# Nanobody design against a bacterial nuclear transport factor 2 family protein

Target sequence: MTQAEGTQPLDELIEAVHWYFDALYEGDAELFAKVMHPRVRLFSATDEPMVELDLPTYMDIVRNRPSPASRNDPRHDRVLSIEVATPTTAHVRVQDAVLPKMFTDDLTFLRVDGQWKIVSKVWHYVLAEPGAPKV

Starting nanobody (numbered sequentially): DVQLQESGGGLVQAGGSLRLSCAASGSFLKFYSVGWWRQAPGKEREFVARIIYPSLTLLADSVKGRFTISIDSAENTLALQMNRLKPEDTAVYYCFAYSRRQYWGQGTQVTVSS

Structure prediction before any mutation:
Amino acid sequence: MTQAEGTQPLDELIEAVHWYFDALYEGDAELFAKVMHPRVRLFSATDEPMVELDLPTYMDIVRNRPSPASRNDPRHDRVLSIEVATPTTAHVRVQDAVLPKMFTDDLTFLRVDGQWKIVSKVWHYVLAEPGAPKV
Amino acid sequence: DVQLQESGGGLVQAGGSLRLSCAASGSFLKFYSVGWWRQAPGKEREFVARIIYPSLTLLADSVKGRFTISIDSAENTLALQMNRLKPEDTAVYYCFAYSRRQYWGQGTQVTVSS
């Protein structure tokens, strides 16, 4: 079976996005560290003042909050768009949740040493509506 | 080891429809992505349609508006509904799945006569 030309970079990006979703759902800071570049920056203007985080700070937040999995929350993962723009750059827009917050994340990736790594996460959240399925 | 098996290919007149199915030895819902590629004689294998888990659908421009991709979770099959078929759609169609590696079916021939 011959591997199709041009599927590998997108397939690997999809896999990295899947790791991102699992890391968020399980609250797995070490998995986040595998998919995020060490110099990643994370920003949001949903709250004031604007949030800016580096990776160590983000990992601490993840470690110190109850994970969606620990609360048996339903998964809210969605990929809204995905584009491998060049051999080394990609953009993915996703939705996910750490209830009651519902996130829309813009993720910018670089391909470094053959691996897709998130270098920027920019997000906005809204609060989940009452009556959504809960555990 | 995942095995993929296509069915539903055949000969059809231009303007007609076919529905391809793909069965897998494991659940389609556990793959990161599943889809269909095709290869005409003397040409490179080309993308047709894929689903990125859980629901993002991508279609090649050449089939947009004519083809629909779906998963029937009850039957554990991946389907490609092909409408308004053209002679240019003649190819061997391959079922595809990805989870850490690529999995390919053996292919099913679709022939569209003018």

All structures and binding changes here were computed, not measured, and reflect how a model judged each variant's interface.

## 1. L58->K and Y98->L

Binder L58 (CDR2) grazed target I82, while Y98 (CDR3) packed against D11 and hydrogen-bonded to E15 on a target helix. Predicted binding was essentially unchanged, so the start remained the working design. K58 reached target E5 and the I82 backbone, and L98 lay against D11, I14 and E15. These contacts may have offset the lost hydrogen bond.

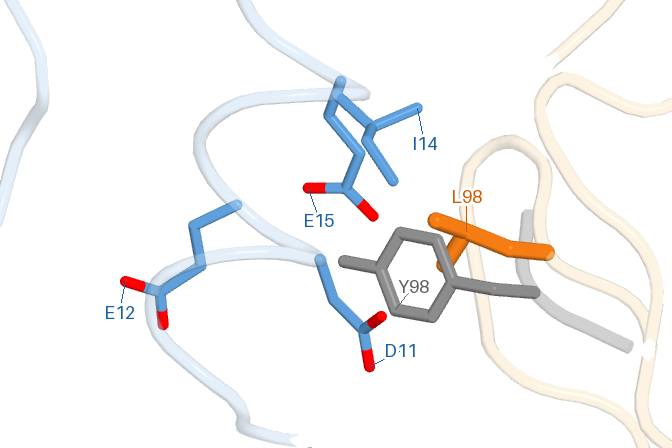
Y98->L near target D11, I14 and E15, with the old side chain gray, the new one orange and target residues blue. Only one of the repeated predictions is pictured each time, with dashes for its possible hydrogen bonds; a bond that most other predictions lack is treated as absent in the text.

## 2. F96->L and R100->M

In CDR3, F96 brushed target D11 and R100 formed a salt bridge with E15. Predicted affinity fell, and both swaps were dropped. L96 made no stable contact and the uncharged M100 only skimmed E15. Either the smaller side chain or the lost charge could have been responsible.

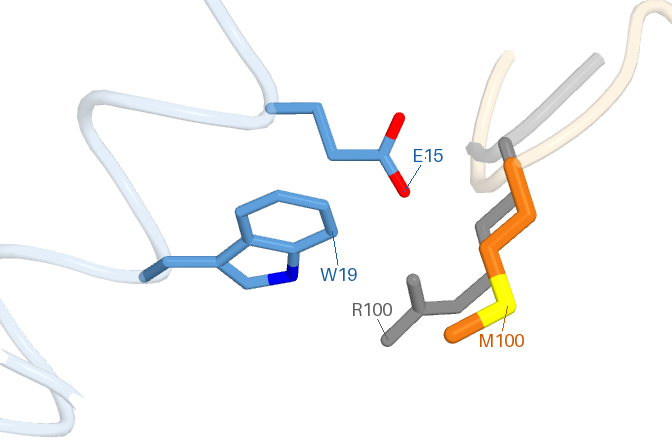
R100->M with target E15 and W19.

## 3. Y53->F

Y53 (CDR2) had marginal contact with target V79. The swap was predicted to stabilize the complex and entered the working design. F53 made a backbone hydrogen bond with target H18, and binder S55 gained one to the V79 backbone. Removing the hydroxyl probably let the ring settle better on a largely nonpolar surface.

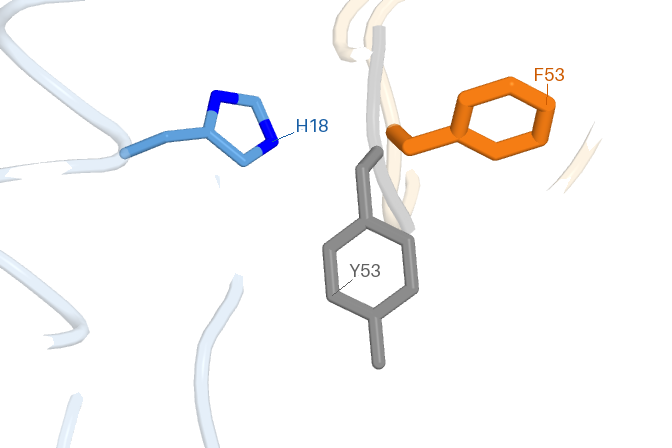
Y53->F beside target H18.

## 4. Y32->A and Q102->R

Y32 (CDR1) rested on target E15 and H18, and Q102 (CDR3) hydrogen-bonded to D11. The predicted effect was negative, and the pair was discarded. R102 formed a salt bridge with D11 and reached G6 and Q8, but A32 hardly met the helix. Losing the aromatic ring may have outweighed the new charge pair.

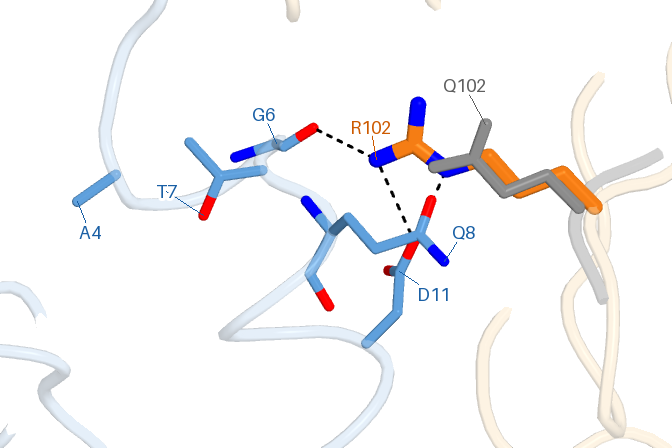
Q102->R among target G6, Q8 and D11.

## 5. P54->Y

P54 (CDR2) sat against D77 in a target loop. Predicted affinity held level, and proline stayed. Y54 found no lasting partner, but the pose shifted. Binder Y32 and F53 moved onto target I14, and Y32 gained a hydrogen bond to H18 as F53 lost its own. The gains and losses apparently balanced.

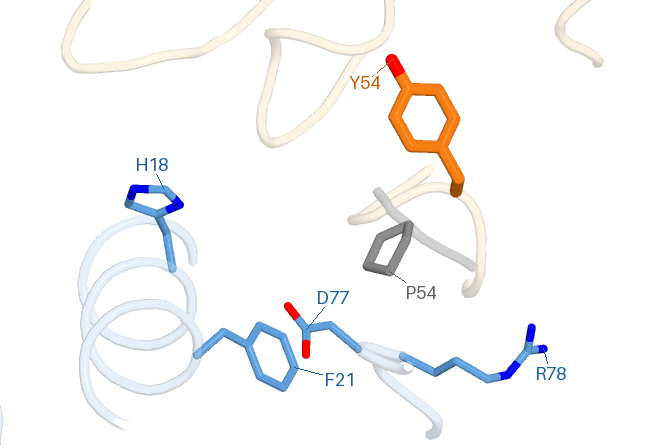
P54->Y near target D77 and R78.

## 6. I52->M and F53->S

In CDR2, I52 packed against target I14 and F53 made its backbone hydrogen bond with H18. Predicted binding was weaker, so neither swap was kept. M52 spread across L10, I14 and I82, and S53 preserved the hydrogen bond. Loss of the ring was a plausible cause, though methionine may also have fitted poorly.

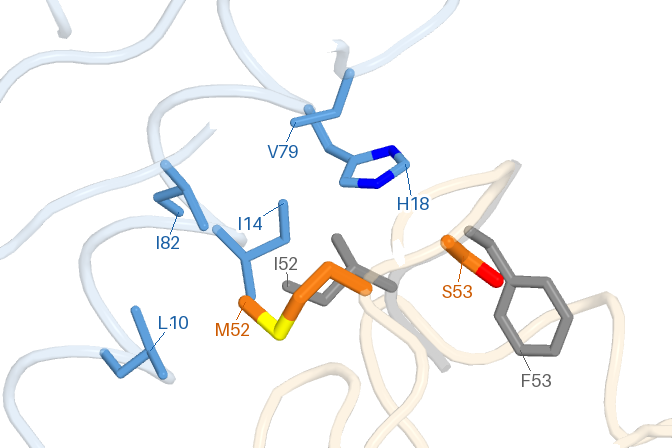
I52->M and F53->S with target L10, I14, H18 and I82.

## 7. R50->S

R50 (CDR2) formed a salt bridge with target D11. Predicted affinity fell sharply, and arginine was retained. The model could no longer place the nanobody reliably. Serine is short and uncharged, which suggested that the long reach of arginine to D11 anchored the interface.

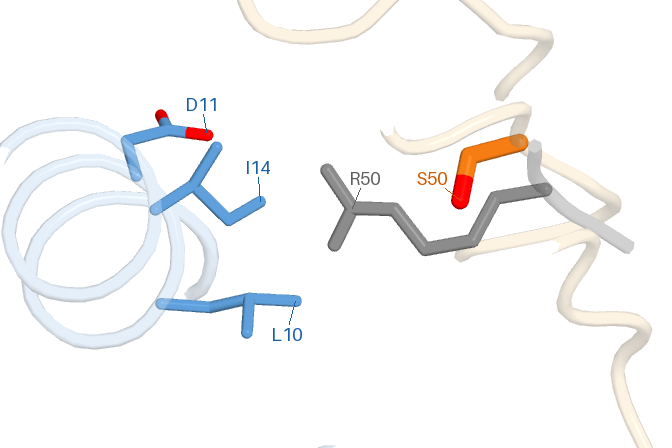
R50->S near target L10, D11 and I14.

## 8. R100->K

In the working design, R100 (CDR3) now only grazed target E15. The predicted effect was neutral, and the swap was not adopted. K100 kept both the charge and the faint contact, as expected of a conservative change at a peripheral position.

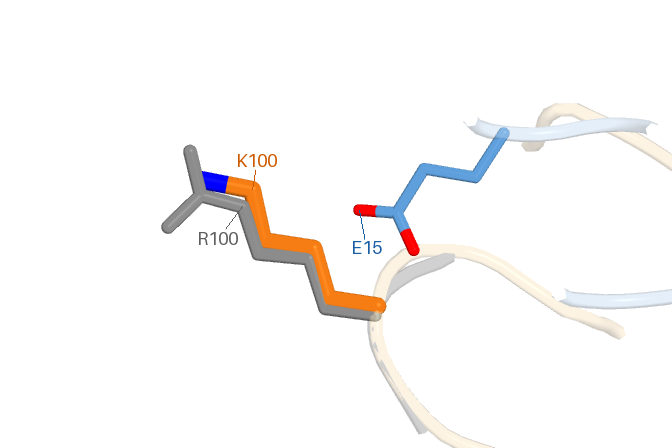
R100->K beside target E15.

## 9. I52->T and Y98->Q

Binder I52 lay on target I14, while Y98 packed against T7 and D11 and hydrogen-bonded to E15. The pair was predicted to destabilize the complex severely and was dropped. No dependable pose emerged. Both replacements were smaller and more polar, so lost nonpolar packing was a likely cause, though the two effects could not be separated.

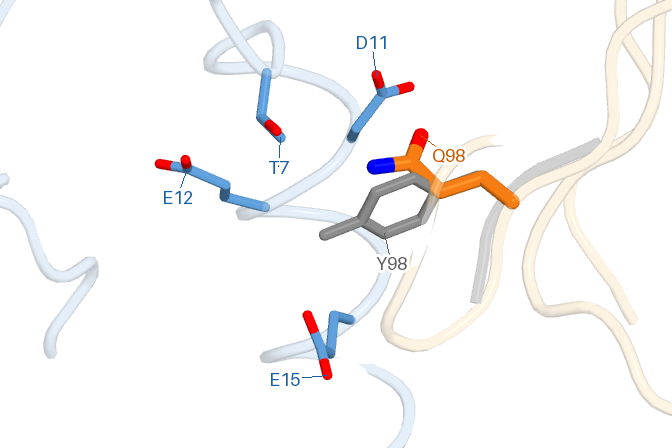
Y98->Q laid onto the working design's pose, with target T7, D11 and E15.

## 10. R100->G and Q102->R

In CDR3, R100 skimmed target E15 and Q102 hydrogen-bonded to D11. Predicted affinity rose, and both swaps joined the working design. R102 formed a salt bridge with D11, G100 stayed marginal, and framework residues W37 and F47 gained contacts near the target's N-terminus. The charge pair may have helped here because Y32 was intact, unlike in variant 4, but glycine could also have eased the loop's fit.

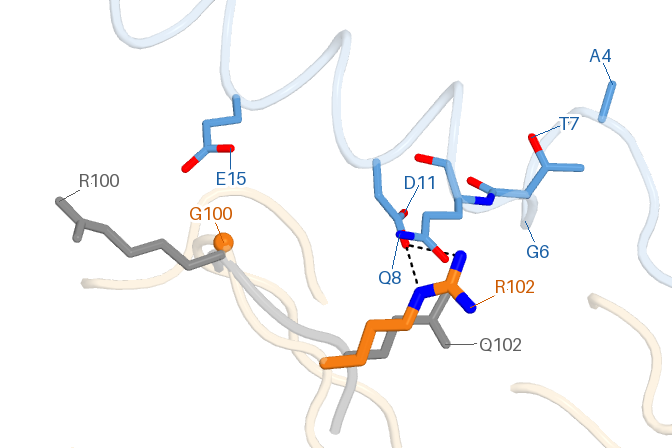
R100->G and Q102->R with target D11 and E15.

## 11. Y32->R and R102->E

Binder Y32 covered target E15 and H18, and R102 paired with D11. Predicted binding was much weaker, and the working design stood. R32 kept the packing and added a salt bridge to E15, whereas E102 put a negative charge next to D11. Repulsion there was a likely cause, possibly compounded by losing the tyrosine ring.

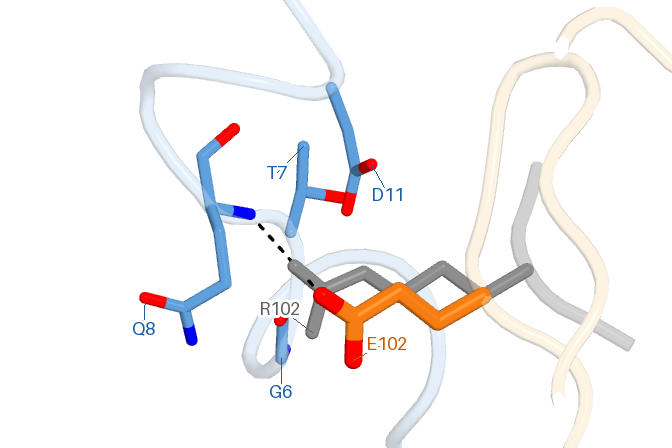
R102->E among target G6, T7, Q8 and D11.

## 12. R101->K

R101 (CDR3) had no persistent contact with the target. Predicted affinity did not move appreciably, and arginine stayed. K101 made no lasting contact either, which probably explained the tolerance.

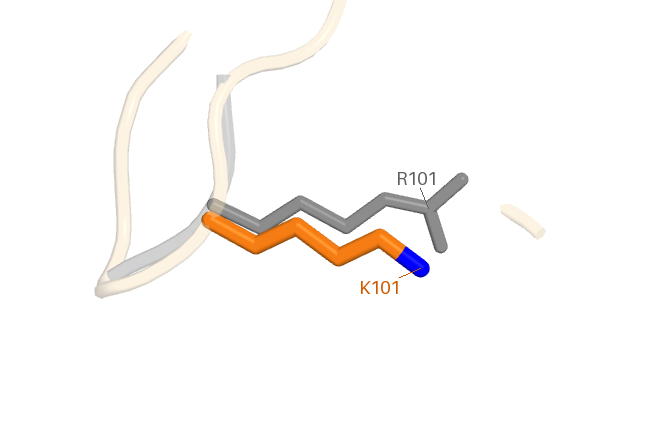
R101->K, with no target residue near enough to draw.

## 13. Y98->K

Binder Y98 packed against target D11. The predicted effect was strongly negative, so the swap was rejected. The variant had no reliable pose, even though lysine might have seemed suited to the nearby acidic residues. Given that leucine was tolerated in variant 1, this position appeared to need nonpolar bulk more than charge.

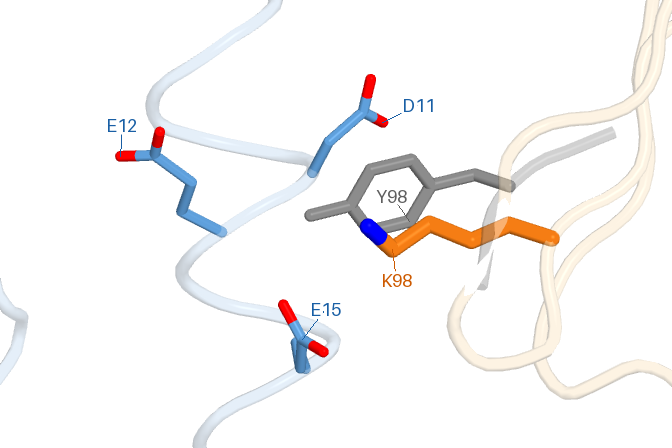
Y98->K near target D11, E12 and E15.

## 14. R50->F and I52->L

Binder R50 bridged to target D11 and hydrogen-bonded to the E5 backbone, while I52 contacted I14. Predicted affinity dropped steeply, and neither swap was carried forward. The binding geometry became uncertain. Phenylalanine could make neither of arginine's polar interactions, consistent with variant 7, although leucine may have added to the loss.

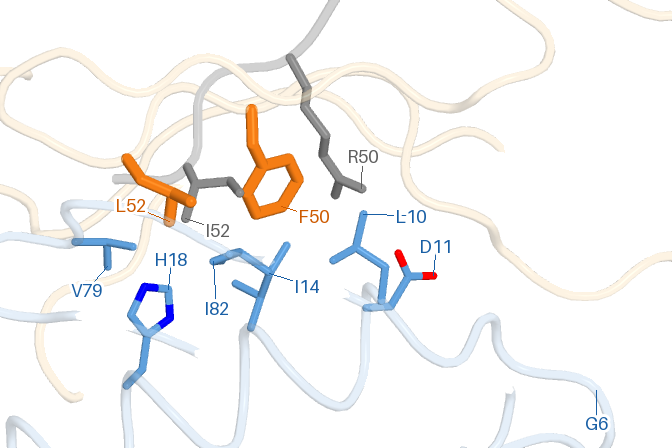
R50->F and I52->L with target L10, D11 and I14.

## 15. I52->L and F96->R

Binder I52 rested on target I14, and F96 lightly touched D11. These swaps were predicted to destabilize the complex and were set aside. L52 reached L10, I14 and I82, and R96 formed a salt bridge with D11, while binder S33, P54 and L58 lost contacts. The contacts did not clearly explain the decline, but a third positive charge around D11 may have been redundant.

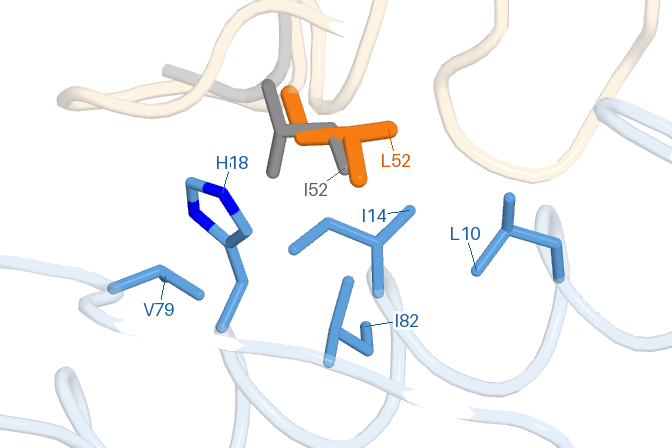
I52->L with target L10, I14 and I82.

## 16. Y32->F and R50->G

Binder Y32 lay against target E15 and H18, and R50 held D11 and the E5 backbone. Predicted binding was far weaker, leaving the working design unchanged. The model found no trustworthy pose. Removing R50 was probably enough, as in variant 7, so little could be learned about the Y32 hydroxyl.

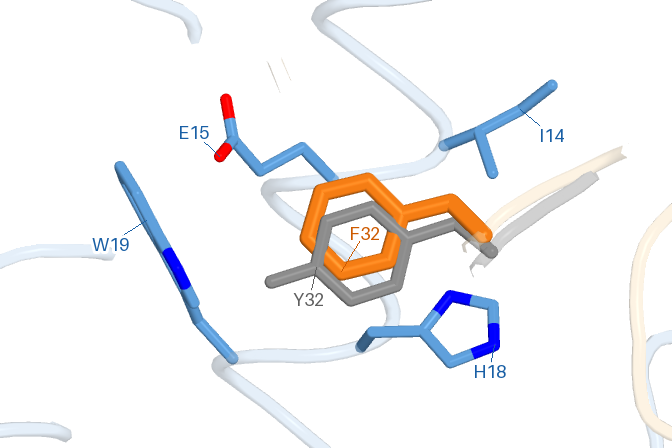
Y32->F laid onto the working design's pose, with target I14, E15 and H18.

## 17. P54->N and R101->K

Binder P54 packed against target D77 and R78, and R101 had no regular partner. Predicted binding was much stronger, and both swaps were kept. Neither new residue steadily touched the target, but binder Y32 and F53 gained packing on I14, and Y32 hydrogen-bonded to H18 as F53 lost its bond there.

Since R101->K alone had been neutral, P54->N was the likelier cause, perhaps by letting CDR2 adopt a better shape. However, P54->Y had produced similar contacts with no predicted gain, so the contacts alone did not explain the result.

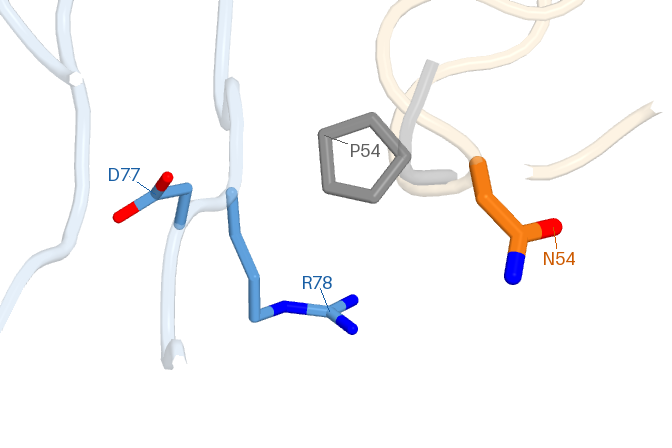
P54->N near target D77 and R78.

## The final design and what the target wants

Variant 17 was the best overall, with a confidently modelled interface and much stronger predicted binding than the start. It carried Y53->F, P54->N, R100->G, R101->K and Q102->R.

Final sequence: DVQLQESGGGLVQAGGSLRLSCAASGSFLKFYSVGWWRQAPGKEREFVARIIFNSLTLLADSVKGRFTISIDSAENTLALQMNRLKPEDTAVYYCFAYSGKRYWGQGTQVTVSS

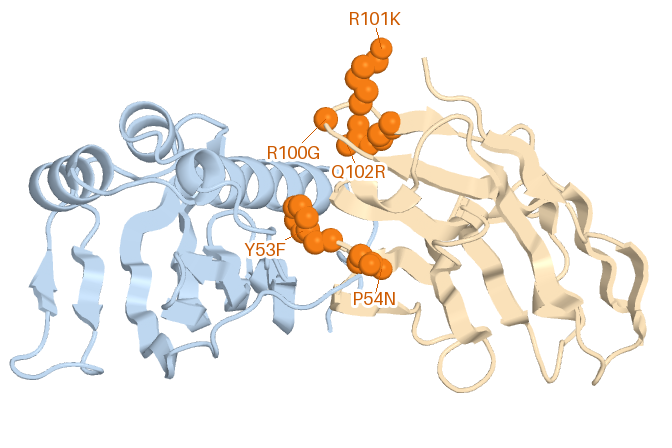
The final complex, with the target pale blue, the binder pale orange and side chains that differ from the start as orange spheres.

The predictions favored positive charge around target D11, supplied by binder R50 and R102. Every variant lacking R50 lost its pose, and predicted affinity fell sharply in the variant with an acidic residue at 102. Extra charge did not guarantee a gain, as the variants with R96 and K98 showed.

Along the same target helix, they favored aromatic or nonpolar side chains. Binder Y32 and Y98 combined packing with hydrogen bonds to H18 and E15, respectively. I52 sat on I14, and F53, preferred over tyrosine, covered I14, V17, H18, F21 and V79. Binder S55 and L56, never varied, held the target strand from R78 to I82.

Asparagine was favored at binder position 54 despite having no steady contact, while 100 and 101 tolerated conservative swaps. The predictions argued against replacing R50, putting lysine at 98 and, on evidence from paired swaps only, removing the rings at 32 and 53, changing I52 or F96, or placing negative charge beside target D11.